Q: The starting design is a nanobody against a bacterial peptidase M48 domain-containing protein.

The target sequence: MAKLIVTTSTDPFARGLDYLYGVRSLALNAEMIDVVEDIDKRIPLCIWIGEHIDGVNQQLEKYLQACHSCFHPWEQPAIEIFAAPLAQSLGIDALCNLQTNPITILIDVGRVVPEDWLLLVVHEYAHAHAGYPGHHEQFARSLAHLCLGLGIPPLTWQPDRESNLRFYPDCRATENPLAFWYGK

The starting binder: QVQLQESGGGLVQPGGSLRLSCAASGFKIKLADVSWVRQAPGEGREWVSSIYVTGNQIYYADSVKGRFTIARDNVKNTLYLLMDSLKSDDTAVYYCAKSKSVSSFGGGAAYWGQGTQVTVSS

Co-folded model of the target and the binder:
Amino acid sequence: MAKLIVTTSTDPFARGLDYLYGVRSLALNAEMIDVVEDIDKRIPLCIWIGEHIDGVNQQLEKYLQACHSCFHPWEQPAIEIFAAPLAQSLGIDALCNLQTNPITILIDVGRVVPEDWLLLVVHEYAHAHAGYPGHHEQFARSLAHLCLGLGIPPLTWQPDRESNLRFYPDCRATENPLAFWYGK
Amino acid sequence: QVQLQESGGGLVQPGGSLRLSCAASGFKIKLADVSWVRQAPGEGREWVSSIYVTGNQIYYADSVKGRFTIARDNVKNTLYLLMDSLKSDDTAVYYCAKSKSVSSFGGGAAYWGQGTQVTVSS
């Protein structure tokens, strides 16, 4: 179940702040979430989150359900998915925290163009389905199955598919990841 | 800008040892999933070892278990691969890689170094 229920406050800043620290608690390390120390940027970021994050997360949830639908119910890992601003110094678009129950997927939707968000979710779902980081063969099988089930062009059907998996998904980066989080 | 620079490769006799280094910049190595991957001439890339943020978990390919040790120095922001009991089959270009996802294992998009050659001569 989602644990990021904001308070009943009508104040978008308070809701956004609660959300930001909520996703911080779900990351593998608190430093992974950009809490934006610059107050002039933190205020509009929290307001935007408080006003809009539910809609963003509804879209990510649709992508998660599409991934689940590729598998039998007993093969589906228990997962919650949330958008989060990841620290720029990490150079990552997403993370999968296998230490939480349900498993947590965090997606920095500001780092990847919206048209490619599904591909990013598919990639993180394959990690959750494989169960542990480093299960290269299981990850490749899970990813290939998802691509087949969702009609995504399969790069992994060739004998050398492992080298192609290194670049998959090749999501298109945004120019200014943090700008999304201000509504820009 | 994420950058990775490998060093420490060279020519070594079978049974010998080498230490590879990967200097990282543009990110904190303690907060990243980082890996060593190798490519022998005419072969596909082979995953060698990873260290993950999750619990500082460390994994090795079966072909190198017990002979290779992955380590990181968070102060120097450097990843290492200590290679012992080297065999001719270990001859390859060795790459340091940083995942664009912390749950990723070489299967996602990654940042790569230029590689360092290890040659285990007959």

How does the binder sit?

A: Its CDR3 loop does much of the work. Numbering each chain sequentially, binder K98 hydrogen-bonds to the backbone of target L90 and G91, and binder K100 pairs backbones with target D93. Binder S101 and S103 hydrogen-bond to target E124, while binder V102 nestles against target L28, I92 and L95. In CDR1, K28 and K30 form salt bridges with target E31. Every structure and binding verdict here is computed, not measured.

Q: Call the best design so far the parent. Which is predicted to bind more tightly, the parent or its F105→Y variant?

A: Neither; they look equivalent, so the parent stays. Phenylalanine rests against target H136, whereas tyrosine meets target H127, Y132 and P133. Contacts appear elsewhere too, including a hydrogen bond from binder Y52 to target R166, but bring no net benefit. Either ring seems acceptable.

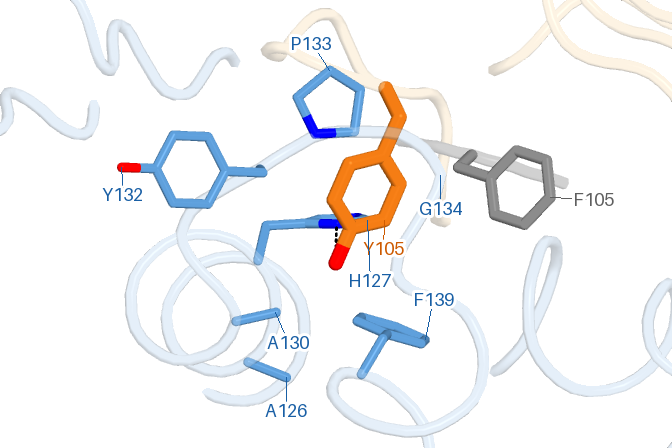
F105→Y near target H127, Y132 and P133, with the old side chain gray, the new one orange and target residues blue. Dashes in these pictures mark polar contacts in a single prediction; the text counts only contacts that most of the models share.

Q: Is the binder worse than the parent after K30→E/L31→T/S101→W, or not?

A: It is predicted to bind worse, and has no reliable pose. The substitutions put an acid beside target E31, shrink a leucine that touches target L90, and replace a small partner of target E124 with a bulky ring. Any of these could be responsible.

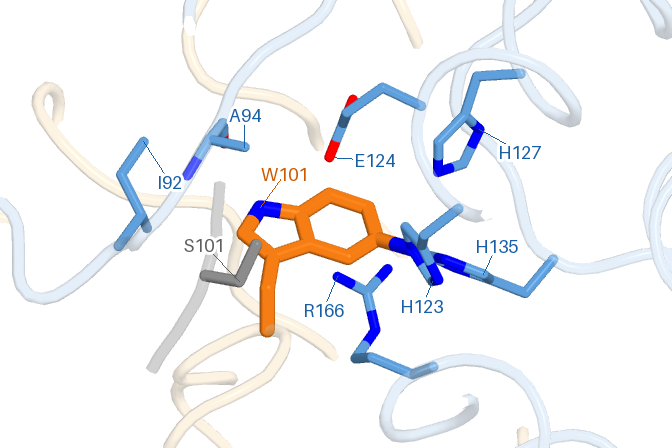
S101→W near target H123, E124 and H127, with the old binder overlaid on the new pose.

Q: Is S101→Y, on its own, a stronger or weaker binder than the parent?

A: Weaker, by prediction. The variant cannot be placed with confidence, but the serine's hydrogen bond to target E124 probably lies in a space too tight for an aromatic ring.

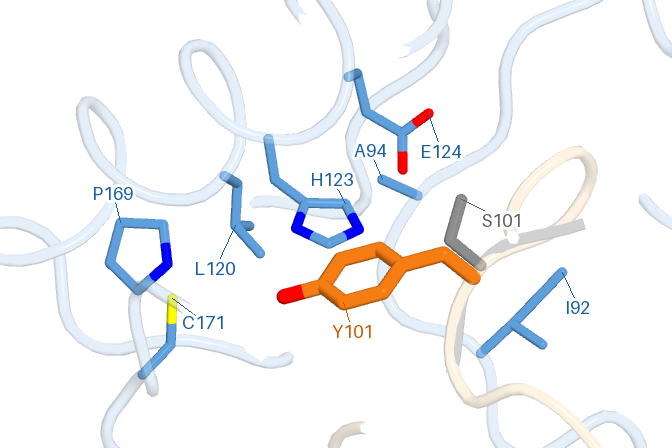
S101→Y among target I92, A94, H123 and E124.

Q: Which direction does binding move with Y111→L?

A: Nowhere; predicted binding stays flat, and the parent is kept. The tyrosine only grazes target G91 and R111, and leucine finds no lasting partner, which suggests a peripheral position.

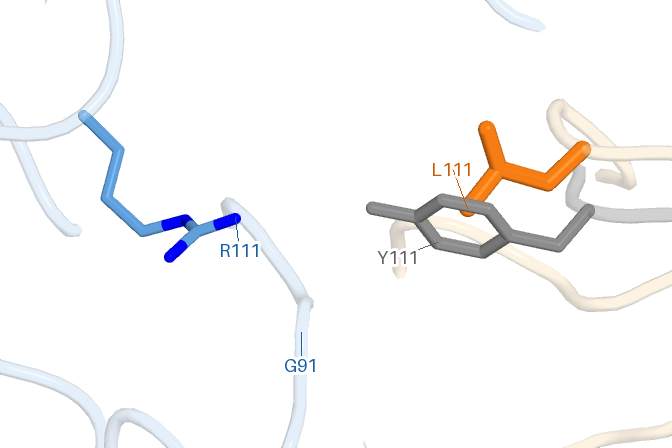
Y111→L beside target G91 and R111.

Q: What should K98→I/K100→H/G106→E do to complex formation?

A: It is predicted to be disfavoured, with no dependable pose. Isoleucine cannot reproduce the lysine side chain's hydrogen bonds to target L90 and G91, and glutamate adds bulk and charge where glycine skims target L165 and R166. Histidine could in principle keep the backbone bond to target D93, but the effects cannot be separated.

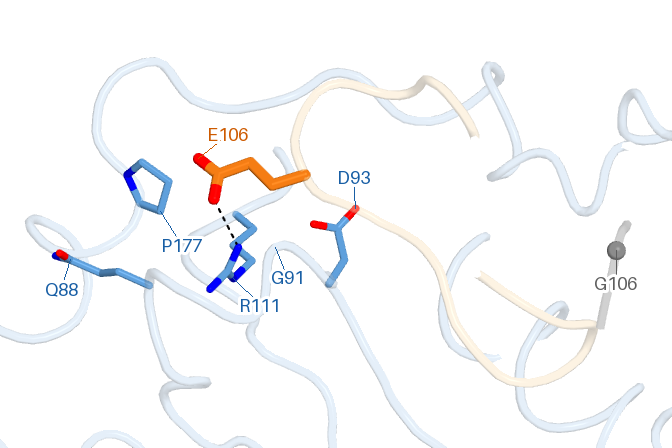
G106→E near target G91, D93 and R111, with the old binder overlaid on the new pose.

Q: Which way does affinity move with S101→T?

A: Computed affinity stays put, so serine remains. Threonine trades the hydrogen bond to target E124 for close contact with target A94, H123, E124 and Y168. There appears to be room for an extra methyl group, though not for tyrosine's ring.

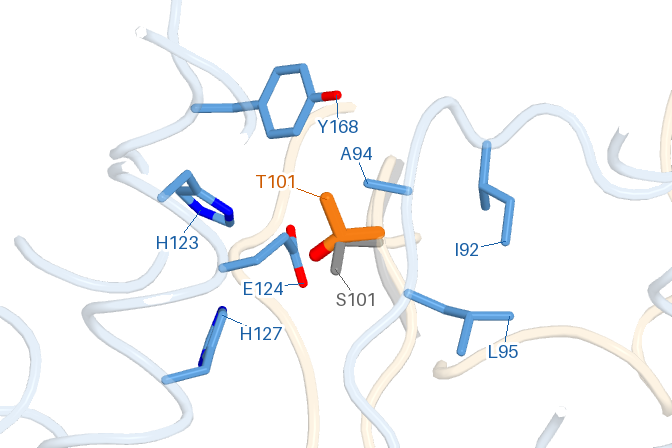
S101→T among target A94, H123, E124 and Y168.

Q: Compare K28→T/S103→Y/G107→L with the parent: which binds more tightly?

A: The parent is expected to. The variant's placement is uncertain. It gives up a lysine that pairs with target E31 and enlarges small CDR3 residues, including the serine beside target C96, E124 and H127. Lost charge pairing and crowding are both plausible causes.

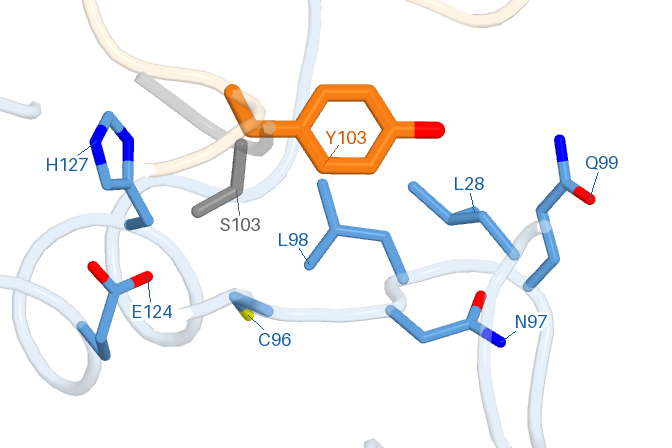
S103→Y near target C96, E124 and H127.

Q: Is the binder worse after A109→F, or not?

A: No, it is predicted to bind better, and it becomes the parent. Alanine brushes target R166 and Y168, and phenylalanine touches target R166 and F167 just as lightly, so the contacts do not explain the gain.

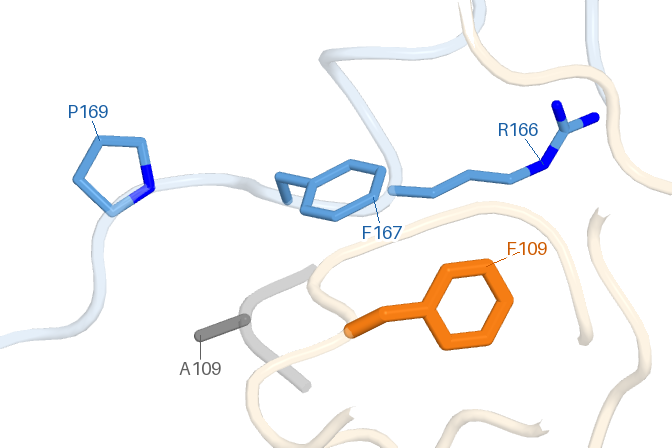
A109→F beside target R166, F167 and P169.

Q: Is V53→I/V102→R/F109→A stronger or weaker than this new parent?

A: Far weaker, in the prediction, and without a trustworthy pose. The step undoes the previous gain and enlarges a valine lying against target L28 and M32. It also puts a long, charged arginine where binder V102 meets the nonpolar target I92. That looks costly, although its share is unknown.

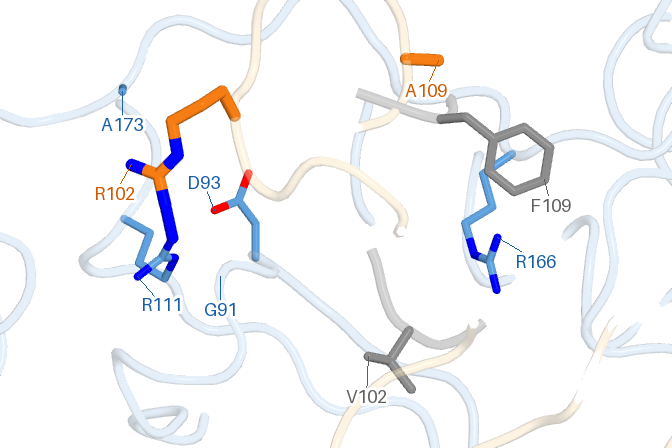
V102→R/F109→A with target G91, D93, R111 and R166, the old binder overlaid on the new pose.

Q: Which direction does binding move with F109→E?

A: Downward, as modelled, so phenylalanine stays. Glutamate does settle against target Y168, where phenylalanine has only glancing contacts nearby. The site may prefer a nonpolar group, but the contacts alone do not show why.

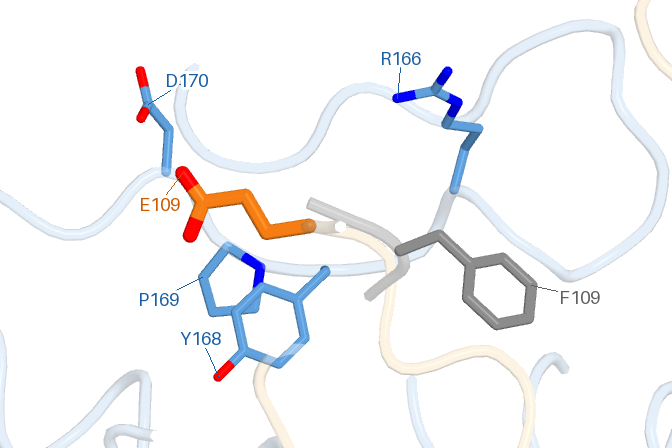
F109→E near target R166, Y168 and D170.

Q: What is the outlook for complex formation with A110→D?

A: It is predicted to be strongly disfavoured. The alanine has no consistent target contact and the variant has no convincing pose, so the cause is unclear. An aspartate might disturb the shape of CDR3 or be costly to shield from water.

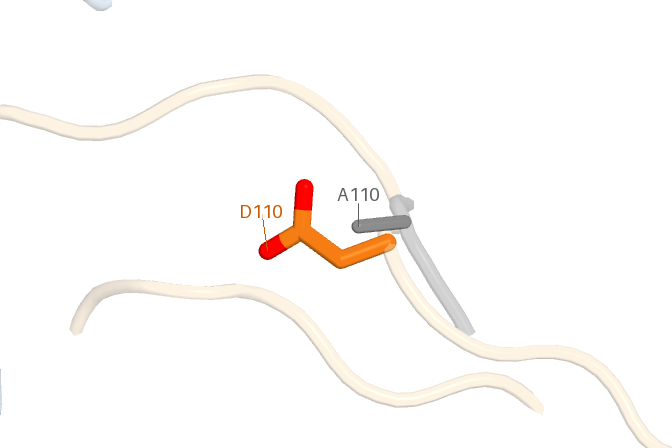
A110→D, with the old binder overlaid on the new pose and no target residue close enough to draw.

Q: Which way does affinity move with T54→Q?

A: Predicted affinity moves upward, and the substitution is carried forward. In CDR2, threonine scarcely reaches target Q99. The longer glutamine lies against target L28, L98 and Q99 and hydrogen-bonds to the backbone of that L98, so reach combined with a polar tip probably helps. Binder L31 also gains contact with target M32.

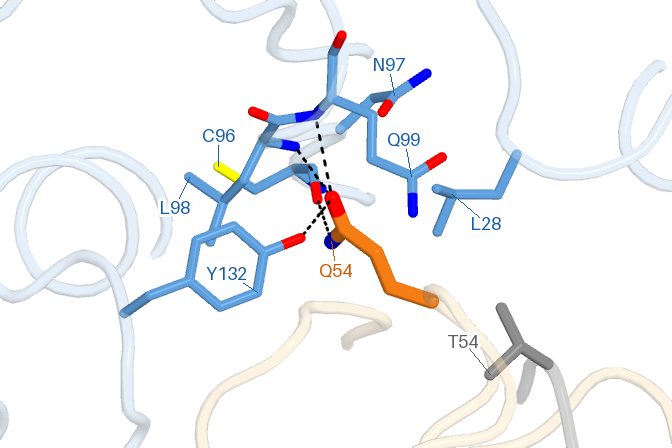
T54→Q near target L28, L98 and Q99, with the old binder overlaid on the new pose.

Q: Which binds more tightly, K100→S or the parent?

A: The parent, by a wide predicted margin. Serine keeps the backbone pairing with target D93, but binder F109 loses a backbone hydrogen bond that it makes to target R166 in the current parent. The lysine may support the loop's arrangement or complement the nearby acid; its direct contacts do not account for so large a drop.

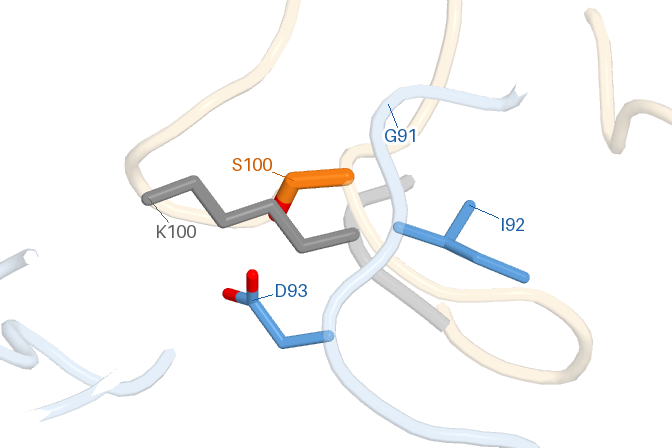
K100→S beside target G91, I92 and D93.

Q: Is the binder worse after Q57→Y/S104→A/Y111→R, or not?

A: It is predicted to bind far worse. Binder Y57 and A104 reach target P133 and H127 respectively, where their predecessors have no stable partners. Meanwhile, binder Q54 loses its hold on target L98 and Q99. The binder may be shifting toward one patch at the expense of another, though no single substitution can be blamed.

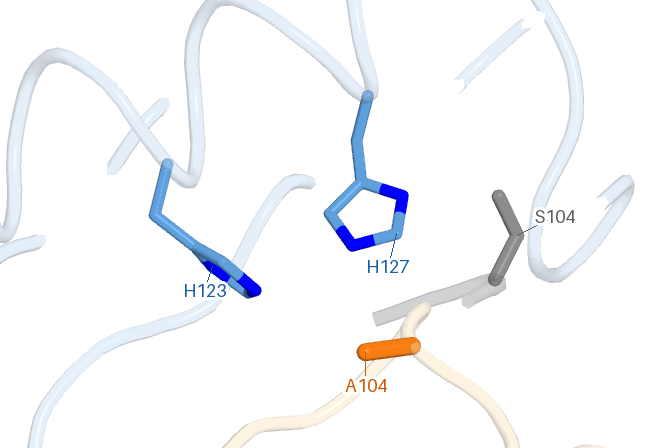
S104→A near target H123 and H127, with the old binder overlaid on the new pose.

Q: Is G26→F/L31→I/F109→Y stronger or weaker than the parent?

A: Weaker, as computed. Binder F26 merely grazes target S89, and isoleucine loses the leucine's contact with target M32. Binder Y109 keeps the backbone bond to target L165 but drops those to target R166 and F167. Losses in either loop could matter.

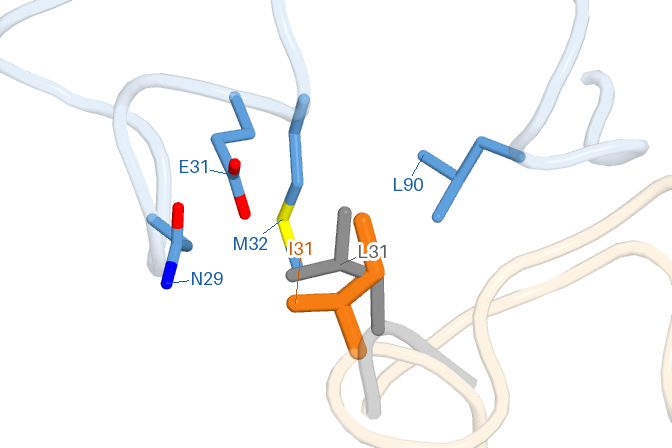
L31→I among target N29, E31, M32 and L90.

Q: Where does binding go with G106→T?

A: Downward, in the prediction. Glycine lightly touches target H127, H136 and F139, whereas threonine presses against that H136 and hydrogen-bonds to it. The added contact does not explain a decline; perhaps the loop needs glycine's backbone freedom.

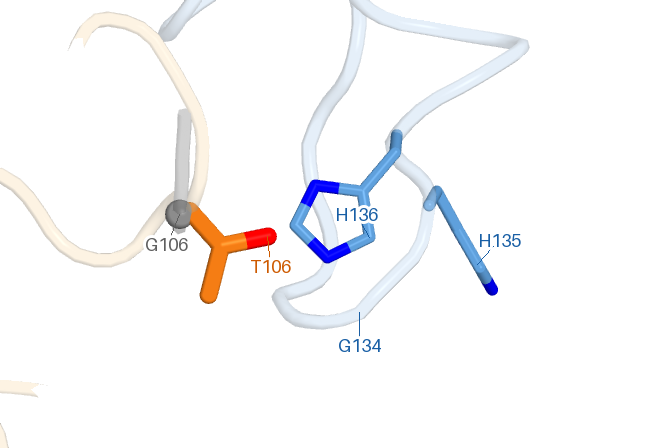
G106→T beside target G134, H135 and H136.

Q: How should V102→L affect complex formation?

A: It is predicted to be disfavoured. Leucine keeps contact with target M32 and I92 and adds target L95. However, the backbone bond to target C96 disappears, leaving the one to target A94. The larger side chain may push the loop away from the target strand.

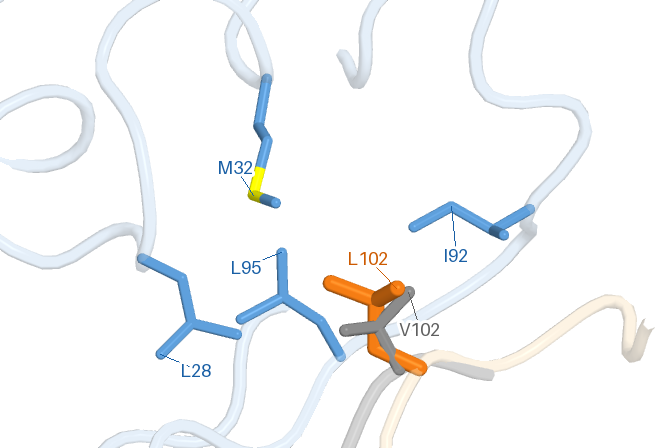
V102→L among target L28, M32, I92 and L95.

Q: Which way does affinity move with A32→G/Q57→S/S103→G?

A: Upward, by prediction, making this the parent. Binder position 32 has no regular target contact before or after, while binder S57 gains a hydrogen bond to target Y132. Glycine at binder position 103 eases off target C96 and may let neighbouring S104 form its new hydrogen bond to target H127. Binder Q54 loses contact with target Q99, and binder F109 its bond to target R166. The gain belongs to the set as a whole.

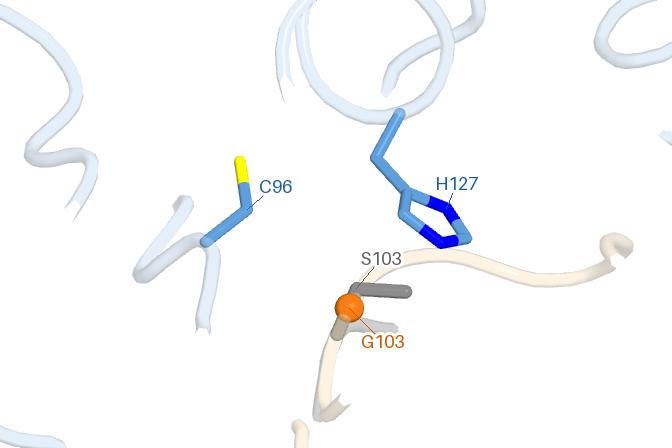
S103→G beside target C96 and H127.

Q: Which design is best overall?

A: The one carrying A32→G/T54→Q/Q57→S/S103→G/A109→F. It is predicted to bind far better than the start, with moderate confidence in its modelled interface.

Its sequence: QVQLQESGGGLVQPGGSLRLSCAASGFKIKLGDVSWVRQAPGEGREWVSSIYVQGNSIYYADSVKGRFTIARDNVKNTLYLLMDSLKSDDTAVYYCAKSKSVGSFGGGFAYWGQGTQVTVSS

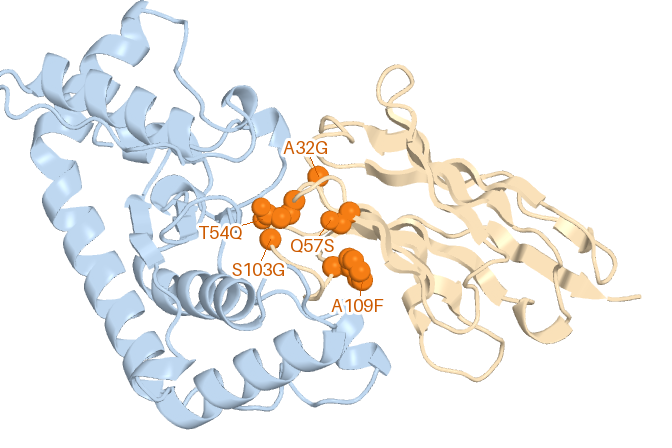
The whole final complex, with the target pale blue, the binder pale orange and side chains that differ from the start as orange spheres.

Q: What does this target want from a binder?

A: The predictions favour a CDR3 whose backbone pairs with target D93, A94 and C96. On the binder, that goes with lysine at 100, a small serine or threonine at 101 and a compact valine at 102, with K98 bonding to the adjoining target loop. They also favour glycine at 106, phenylalanine at 109 and a glutamine at 54 that reaches the backbone of target L98. Binder G32, S57 and G103 are supported only as a group. The best design keeps binder K28 and K30 paired with target E31, and binder L31 against target M32 and L90, though none is varied alone.

On the binder, the predictions argue against an aromatic ring at 101, a larger residue at 102, serine at 100, threonine at 106 and acids at 109 or 110. Extra contacts seem to be a poor trade when they cost existing hydrogen bonds to the target's backbone.